# Side-chain replacements in a minibinder against hypoxia-inducible factor-proline dioxygenase

The target was part of hypoxia-inducible factor-proline dioxygenase, an oxygen-sensing enzyme that marks hypoxia-inducible factor for degradation. Its binding site consisted mainly of β-strands rich in aromatic and aliphatic residues, bordered by loops carrying charged groups.

Target sequence: MVACYPGNGTGYVRHVDNPNGDGRCVTCIYYLNKDWDAKVSGGILRIFPEGKAQFADIEPKFDRLLFFWSDRRNPHEVQPAYATRYAITVWYFDADERAKAKEKYLTGEKGVRVELNKPNLVNKDV

Starting binder, 63 residues: QFDVDEYFNFSEFEGVSAVIYDVEDGKMPLLFPDKDIDPEKTKKKLKKLIKKILKYIFKKLNQ

This is the structural model for those sequences.
Amino acid sequence: MVACYPGNGTGYVRHVDNPNGDGRCVTCIYYLNKDWDAKVSGGILRIFPEGKAQFADIEPKFDRLLFFWSDRRNPHEVQPAYATRYAITVWYFDADERAKAKEKYLTGEKGVRVELNKPNLVNKDV
Amino acid sequence: QFDVDEYFNFSEFEGVSAVIYDVEDGKMPLLFPDKDIDPEKTKKKLKKLIKKILKYIFKKLNQ
């Protein structure tokens, strides 16, 4: 569904979408904002890839698809926005991780089921 | 919200932190690719995945 984010000077603090194994593996965002000028309206998504000193700024431009790993590889924030920002967010799930999450705890989140080949990640928290 | 009939394979996305695809001009920046990633080969493989993702999104917009 289309999400509407009000442009009242608020943002979204730095976070990880799936820090605790809820099944989400890829966050996919499709932006709908015609003629967005981030210098005026803000709303930039800043992504801080794990283990890198660098970050990337991504403007919520019309007809832009962004996807990134939902886990602790990608902490990100949304800078304050001063115009209403529209986007479609889809989460793709790892089927095995999602099945385990449903046994333990169900959060009511929505997504598209994804079959991954061997998502055996060695998760070394740093 | 969907458990859906479709399966997506993100294996070609391995080794990259994020991908942007701008539908208007067809540009596809890869963000933070690992050193052993061939960007042009990876972009070619990702095109099929991206078209599938966009087809899914536009299908949902029509519901």
């Amino acid at each position: 569904m289309v999400a509407c984010y009000p442009g009242n000077g608020t943002g979204y603090v730095r976070h990880v979408d799936n820090p605790n194994g809820d099944g989400r593996c890829v966050t996919c965002i499709y932006y709908l904002n015609k003629d967005w000028d981030a210098k005026v309206s803000g709303g930039i998504l800043r992504i801080f890839p794990e283990g890198k000193a660098q970050f990337a700024d991504i403007e919520p431009k019309f007809d832009r698809l962004l996807f990134f790993w939902s886990d602790r590889r990608n902490p990100h924030e949304v800078q304050p926005a001063y115009a209403t920002r529209y986007a479609i967010t889809v989460w793709y799930f790892d089927a095995d991780e999602r099945a385990k999450a449903k046994e333990k705890y169900l959060t009511g989140e929505k997504g598209v089921r994804v079959e991954l080949n061997k998502p055996n990640l060695v998760n070394k928290d740093v | 919200q969907f458990d859906v009939d479709e399966y997506f394979n993100f294996s070609e996305f391995e080794g990259v932190s994020a991908v942007i695809y701008d539908v208007e001009d067809g540009k596809m920046p890869l963000l933070f690719p690992d050193k052993d990633i061939d960007p042009e080969k990876t972009k070619k493989k990702l095109k099929k995945l991206i078209k599938k993702i966009l087809k899914y999104i536009f299908k949902k917009l029509n519901q």

However plausible they seem, all structures and binding effects described here were computed rather than measured.

The starting binder's strand paired with the target backbone at Leu65 and Phe67. An aromatic loop preceding that strand covered target Val26, Trp69 and Tyr92, while the binder's helix lay across target Tyr30, Leu65, Phe67, Ile88 and Val90. Each trial made replacements in the template, meaning the best design so far, and was compared with it.

## Trial 1: p.Gln1Val/p.Ile20Val

With p.Gln1Val/p.Ile20Val, binding was expected to stay level with the template. Neither residue at binder position 1 made a lasting contact. On the strand, valine reached target Ile58 and Arg64 as isoleucine had, suggesting that the extra carbon was dispensable. The template was unchanged.

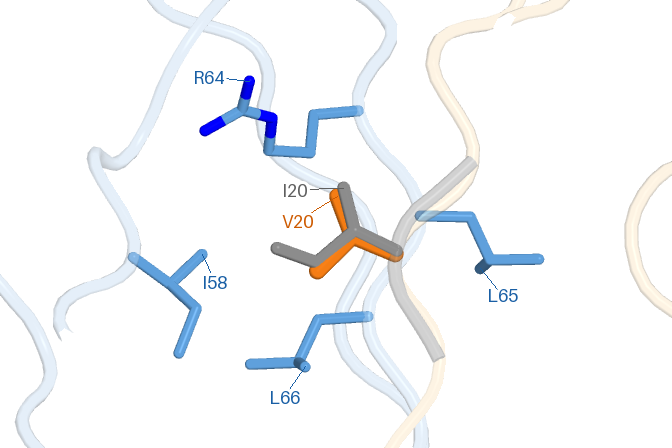
The p.Ile20Val replacement, old side chain gray and new orange, with target Ile58, Arg64, Leu65 and Leu66 in blue. These views use one predicted model apiece and draw its polar contacts as dashes; the description keeps to bonds found in a majority of the models.

## Trial 2: p.Phe8Trp/p.Phe13Arg

After p.Phe8Trp/p.Phe13Arg, the complex was predicted to form less readily. In the binder's loop, Phe8 had rested on target Tyr92, and Phe13 on target Val26, Phe67, Phe68 and Trp69. Neither new residue held a contact, and the binder shifted. Charged arginine probably suited that nonpolar patch poorly, although tryptophan's bulk may also have mattered. Both were discarded.

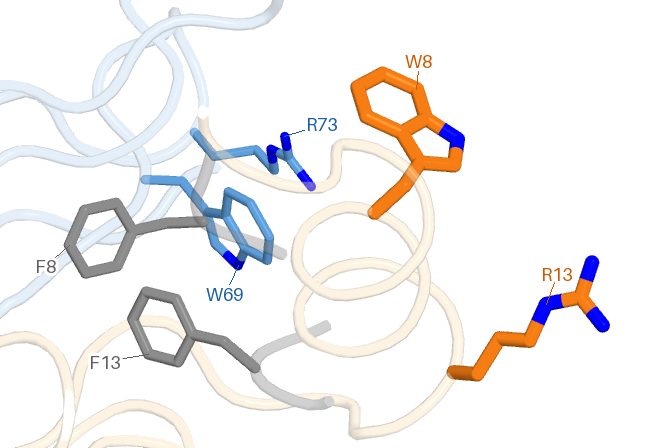
The p.Phe8Trp/p.Phe13Arg pair near target Trp69 and Arg73, with the old binder superimposed on the new pose.

## Trial 3: p.Tyr21Trp/p.Leu61Met

A binder carrying p.Tyr21Trp/p.Leu61Met was expected to hold the target more weakly. Strand residue 21 kept its backbone hydrogen bond to target Leu65 and added packing there, while helix residue 61 still met target Ile88. However, the binder moved, gaining contacts around target Val90 and Tyr92 but losing some along target Leu65, Phe67 and Phe68. That trade may have been unfavorable, and the pair was dropped.

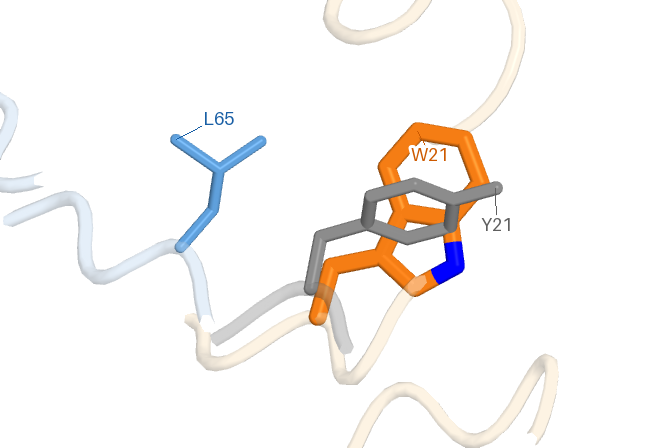
The p.Tyr21Trp replacement beside target Leu65.

## Trial 4: p.Asp3Tyr/p.Ile50Val

Modelling indicated that p.Asp3Tyr/p.Ile50Val strengthened the interface. Binder loop residue Asp3 had lacked a stable partner, whereas tyrosine lay against target Arg24, Trp91 and Phe93. In the helix, Val50 retained target Phe67 but no longer reached Leu65. The pose changed, and binder Phe2 gained packing with target Ile88 and Val90 and a backbone hydrogen bond to Thr89.

An aromatic anchor for the amino terminus was a plausible explanation, though neither replacement was tested alone. Both entered the template.

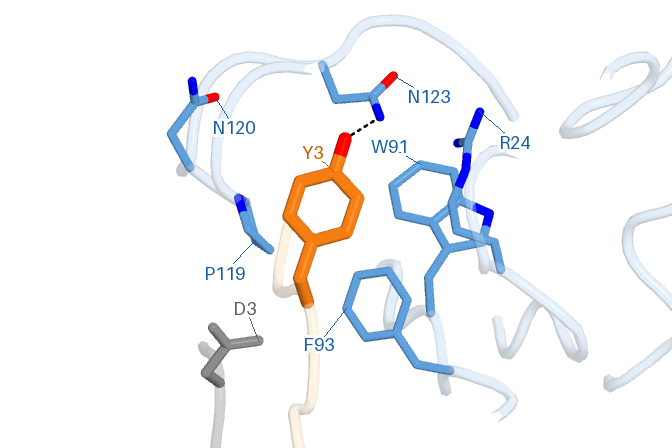
The p.Asp3Tyr replacement near target Arg24, Trp91 and Phe93, with the old binder superimposed on the new pose.

## Trial 5: p.Phe13Met

Predicted binding with p.Phe13Met remained about that of the template. Methionine preserved the loop's contacts with target Phe67, Phe68 and Trp69, though not Val26, and some amino-terminal contacts lapsed. A flexible nonpolar chain apparently could stand in for the ring. The variant was not adopted.

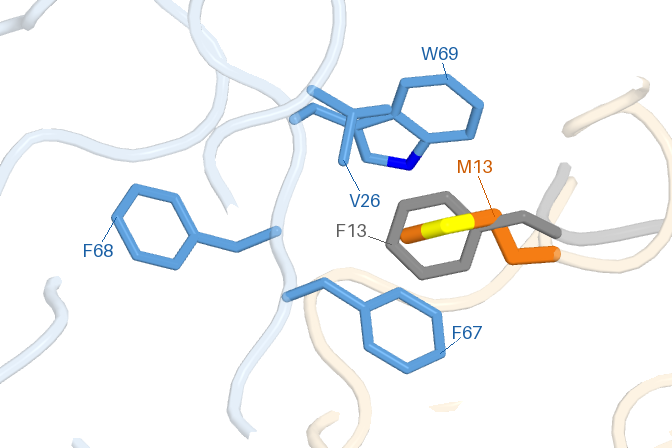
The p.Phe13Met replacement among target Val26, Phe67, Phe68 and Trp69.

## Trial 6: p.Lys60Trp

Following p.Lys60Trp, the complex was expected to form about as readily. Lysine on the binder's helix had only grazed target Met1. Tryptophan settled against it, while binder Phe10 lost target Cys25. More packing at Met1 seemed to bring no net benefit, and the template stood.

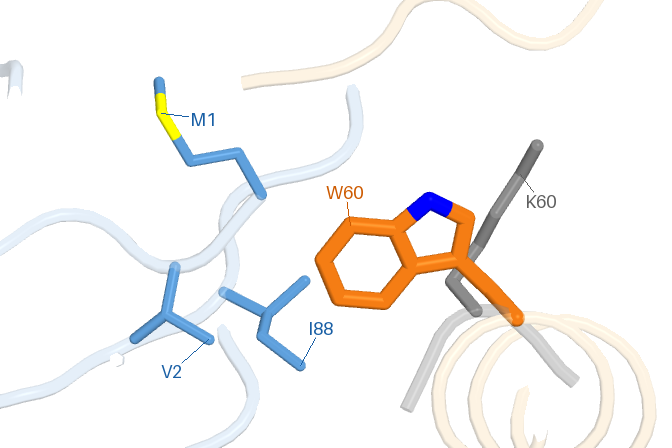
The p.Lys60Trp replacement near target Met1, Val2 and Ile88.

## Trial 7: p.Phe58Ala

With p.Phe58Ala, the target was predicted to be held about equally tightly. Alanine gave up this helix position's contact with target Tyr30, which suggested that the ring had contributed little despite lying at the interface. The template kept phenylalanine.

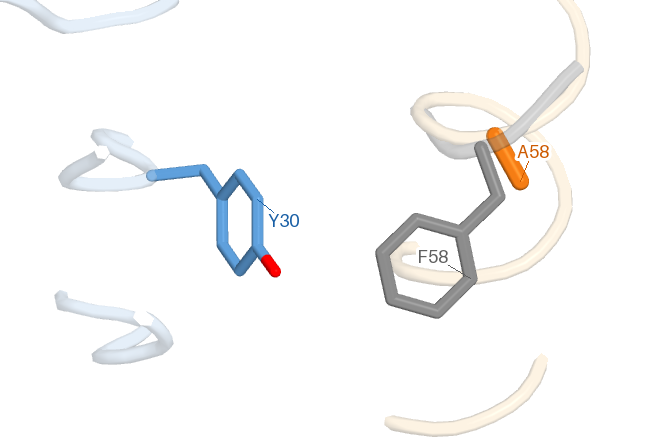
The p.Phe58Ala replacement beside target Tyr30.

## Trial 8: p.Ala18Trp/p.Val19Phe

In the model, p.Ala18Trp/p.Val19Phe weakened the interface. On the binder's strand, Trp18 extended beyond alanine's partner, target Phe68, to Ile47, Ala56 and Ile58. Phe19 kept valine's backbone bond and packing with target Phe67. Binder Phe10 and Glu14, however, both lost target Trp69, so the bulkier strand may have disturbed the neighboring loop. Neither replacement was kept.

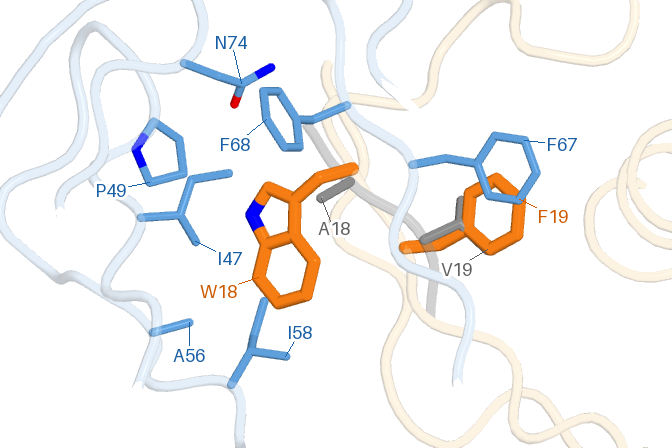
The p.Ala18Trp/p.Val19Phe pair with target Ile47, Ala56, Ile58, Phe67 and Phe68.

## Trial 9: p.Phe58Trp

Binding of the p.Phe58Trp variant was expected to match the template's. Tryptophan, whose ring carries a donor group, exchanged packing against target Tyr30 for a hydrogen bond to it. As with alanine, this helix position appeared tolerant, and the template remained.

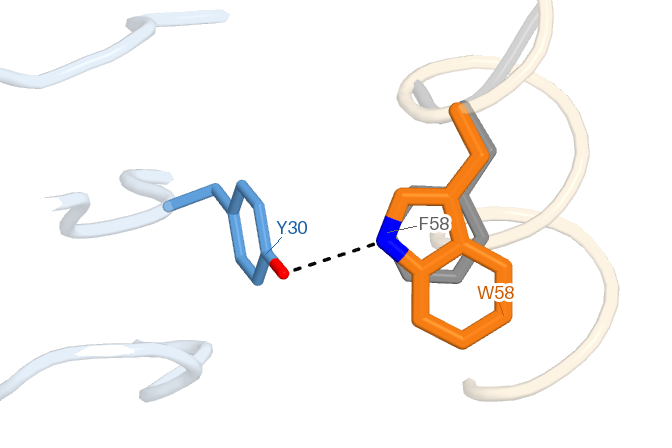
The p.Phe58Trp replacement beside target Tyr30.

## Trial 10: p.Val23Tyr

After p.Val23Tyr, the complex was predicted to form about as readily. Both residues in this binder loop lay against target Asp63 and bonded to its backbone, an interaction requiring no particular side chain. Neighboring binder Glu24 lost its contact with the like-charged Asp63, without evident benefit. Valine stayed.

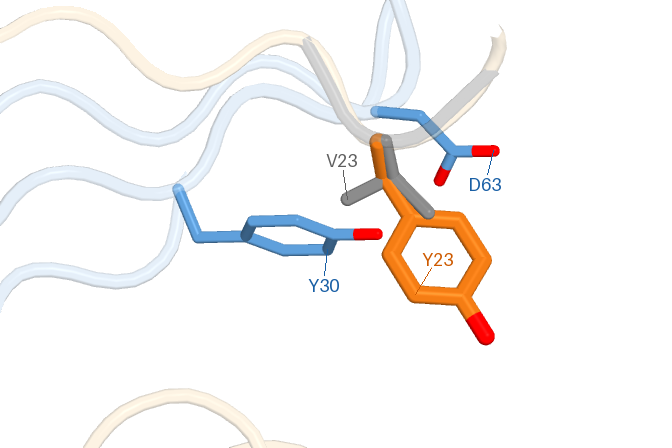
The p.Val23Tyr replacement near target Tyr30 and Asp63.

## Trial 11: p.Phe13Met/p.Glu24Gln

With p.Phe13Met/p.Glu24Gln, the target was expected to be held more tightly. Binder Met13 again covered target Phe67, Phe68 and Trp69 without reaching Val26. At loop position 24, glutamate had placed a negative charge beside target Asp63, whereas neutral glutamine kept the packing and formed a hydrogen bond.

Because methionine alone had made little difference, glutamine probably supplied the gain by turning repulsion into a favorable polar contact. Both replacements joined the template.

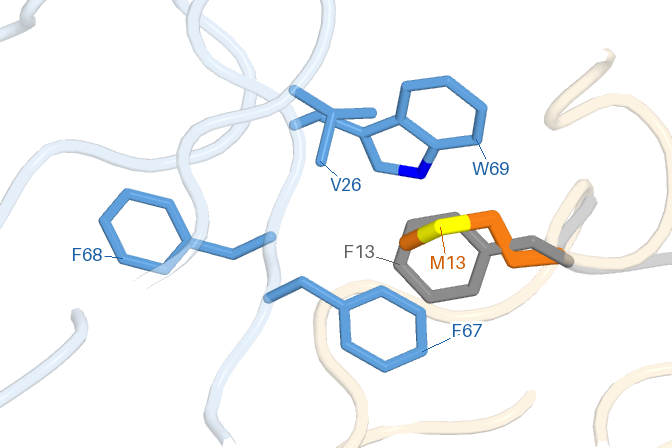
The p.Phe13Met replacement with target Val26, Phe67, Phe68 and Trp69.

## Trial 12: p.Tyr21Phe

Modelling suggested that p.Tyr21Phe left the interface about as strong. This strand residue bonded to target Leu65 through its backbone, and removing the side-chain hydroxyl preserved that bond. The template retained tyrosine.

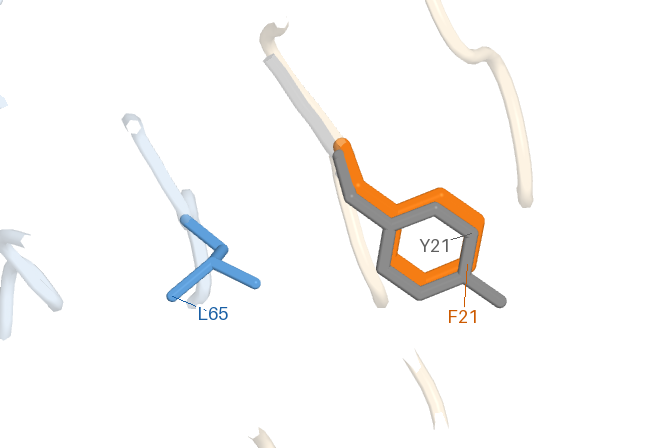
The p.Tyr21Phe replacement beside target Leu65.

## Trial 13: p.Asp34Thr

With p.Asp34Thr, binding was expected to stay level. The binder's loop lost a salt bridge to target Lys52, and threonine found no lasting partner, although binder Gln24 gained target Phe62. Water competes for charged groups, which may explain why the bridge seemed expendable. The template was unchanged.

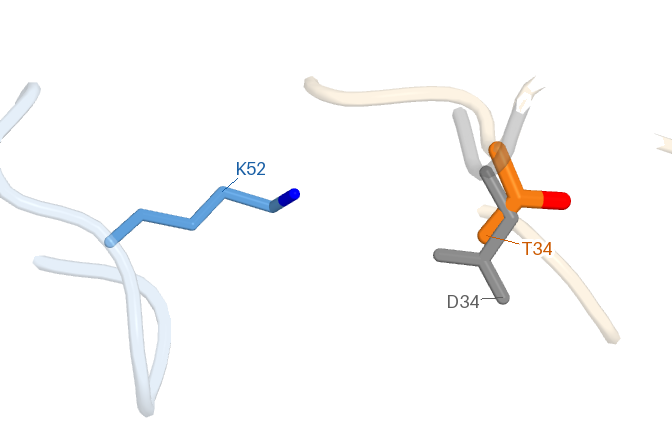
The p.Asp34Thr replacement near target Lys52.

## Trial 14: p.Glu14Leu/p.Ala18Gln

Following p.Glu14Leu/p.Ala18Gln, the complex was predicted to form far less readily. Binder loop residue 14 lost its contact with target Trp69. On the strand, Gln18 kept target Phe68, reached Ile47 and hydrogen-bonded to Asn74, but the binder shifted. As in trial 8, enlarging Ala18 may have hindered seating, though neither trial isolated that change. The pair was rejected.

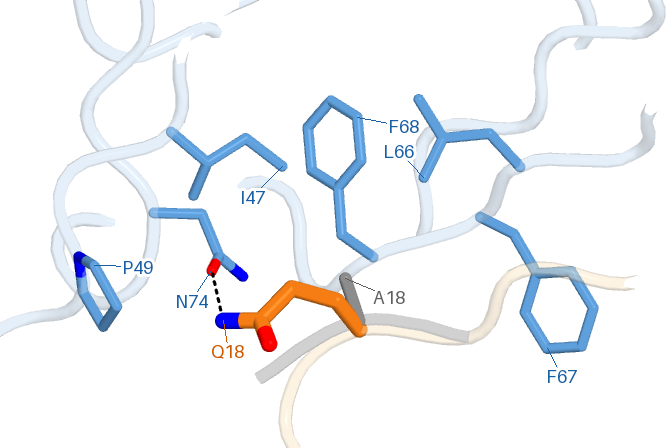
The p.Ala18Gln replacement among target Ile47, Phe68 and Asn74.

## Trial 15: p.Val4Ser

A binder bearing p.Val4Ser was expected to grip the target more tightly. Valine in the amino-terminal loop had merely brushed target Phe93. Serine formed a backbone-to-backbone hydrogen bond with target Trp91 and rested against Tyr92. Binder Gln1 also gained target Thr89, while binder Ile53 lost Tyr92. The smaller, unbranched side chain probably let the main chain approach the target strand. This became the template.

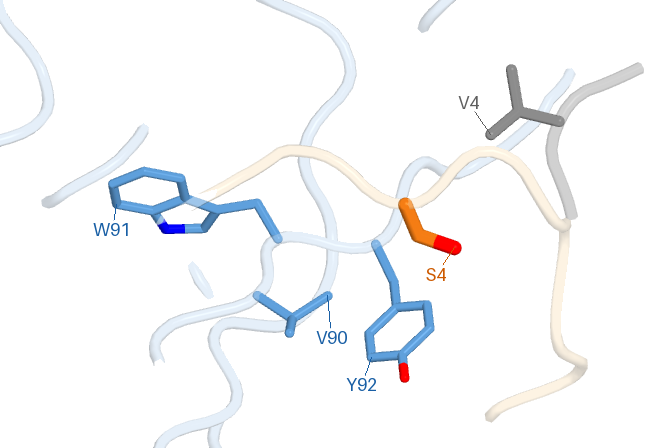
The p.Val4Ser replacement near target Val90, Trp91 and Tyr92, with the old binder superimposed on the new pose.

## Trial 16: p.Tyr56Phe/p.Lys60Ile

The computed interface weakened with p.Tyr56Phe/p.Lys60Ile. On the helix, Tyr56 had skimmed target Val90 and Tyr92, whereas phenylalanine sat against Val90. Ile60 lightly met target Met1 and Val90, where lysine had held no contact. Elsewhere, binder Gln1 lost target Thr89 and binder Phe10 lost target Cys25. A more hydrophobic helix face apparently did not help, and both were discarded.

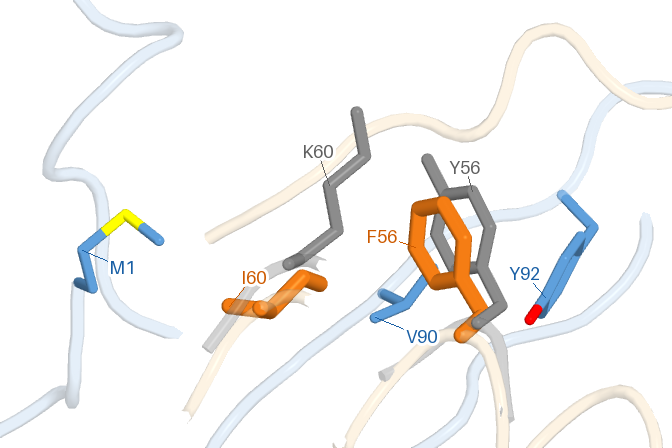
The p.Tyr56Phe/p.Lys60Ile pair near target Met1, Val90 and Tyr92.

## Trial 17: p.Tyr56Phe

With p.Tyr56Phe alone, binding was expected to decrease relative to the template. Phenylalanine again met target Val90, with the same changes elsewhere, so removing the hydroxyl sufficed for a predicted loss. No hydrogen bond from that hydroxyl was seen, leaving the reason uncertain. Tyrosine stayed.

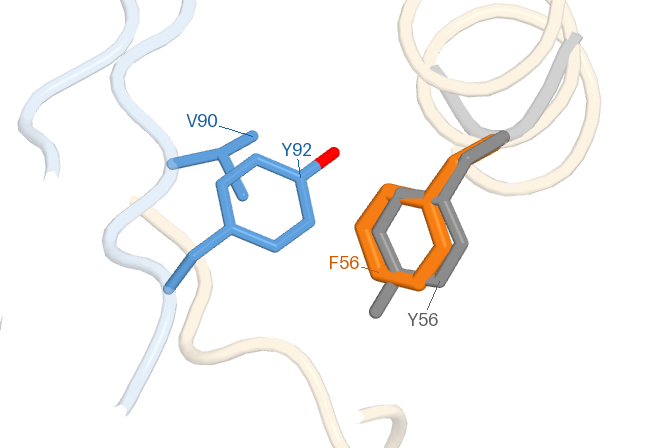
The p.Tyr56Phe replacement beside target Val90 and Tyr92.

## Trial 18: p.Glu14Asp/p.Phe58Tyr

After p.Glu14Asp/p.Phe58Tyr, the complex was predicted to form about as readily. The shorter acid in the binder's loop only just reached target Trp69, while Tyr58 kept the helix's contact with target Tyr30. Glutamate's closer packing therefore seemed inessential. Neither replacement was carried forward.

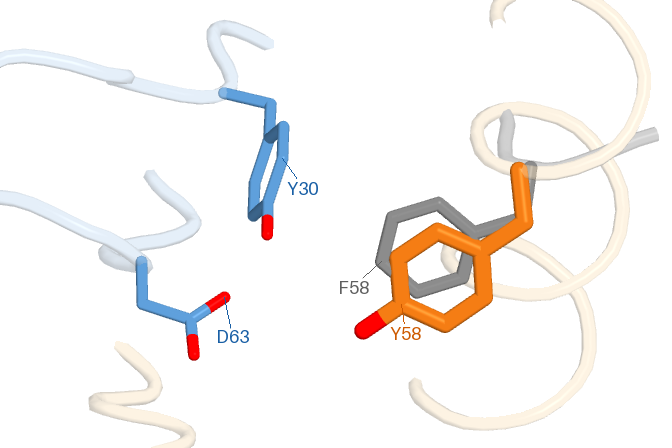
The p.Phe58Tyr replacement near target Tyr30 and Asp63.

## Trial 19: p.Phe8Ile/p.Glu40Lys

With p.Phe8Ile/p.Glu40Lys, the target was expected to be held about equally tightly. Isoleucine preserved the loop's contact with target Tyr92, suggesting that a ring was unnecessary there. Helix position 40 had no stable target partner with either charge. The template stood.

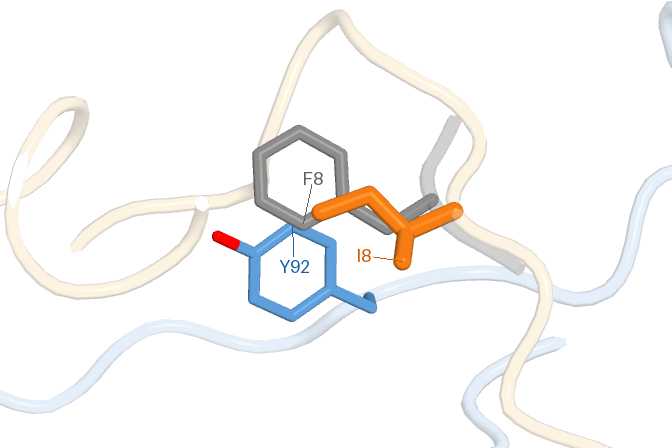
The p.Phe8Ile replacement beside target Tyr92.

## The final design: p.Asp3Tyr/p.Val4Ser/p.Phe13Met/p.Glu24Gln/p.Ile50Val

The best design was the template from trial 15, which was predicted to bind far better than the starting binder.

Final sequence: QFYSDEYFNFSEMEGVSAVIYDVQDGKMPLLFPDKDIDPEKTKKKLKKLVKKILKYIFKKLNQ

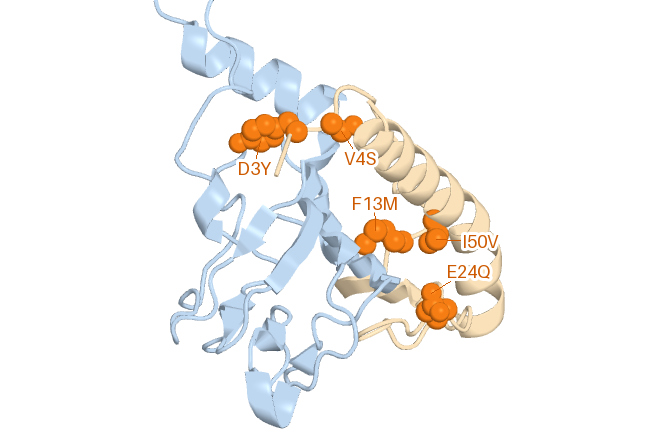
The whole final complex, target pale blue and binder pale orange, with side chains that differ from the start as orange spheres.

## What this target wants from a binder

The predictions favored backbone pairing in two places: binder residues 19, 21 and 23 with target Phe67, Leu65 and Asp63, and binder residues 2 and 4 with target Thr89 and Trp91. Nonpolar packing surrounded these bonds, including that of binder Phe10, Phe32, Ile53, Leu54 and Ile57, which were never varied.

Among binder side chains, the predictions favored small serine at 4, neutral glutamine at 24 opposite target Asp63, and tyrosine over phenylalanine at 56. They also favored aromatic tyrosine at 3, tested only alongside valine at 50. Position 13 accepted phenylalanine or methionine, position 8 phenylalanine or isoleucine, and position 58 every residue tried.

The predictions argued against an acid at 24 and, on the weaker evidence of paired replacements, against arginine at 13 or added bulk at strand positions 18, 19 and 21. Overall, they favored side chains that let the backbone sit closely along the target's strands over those that simply added surface.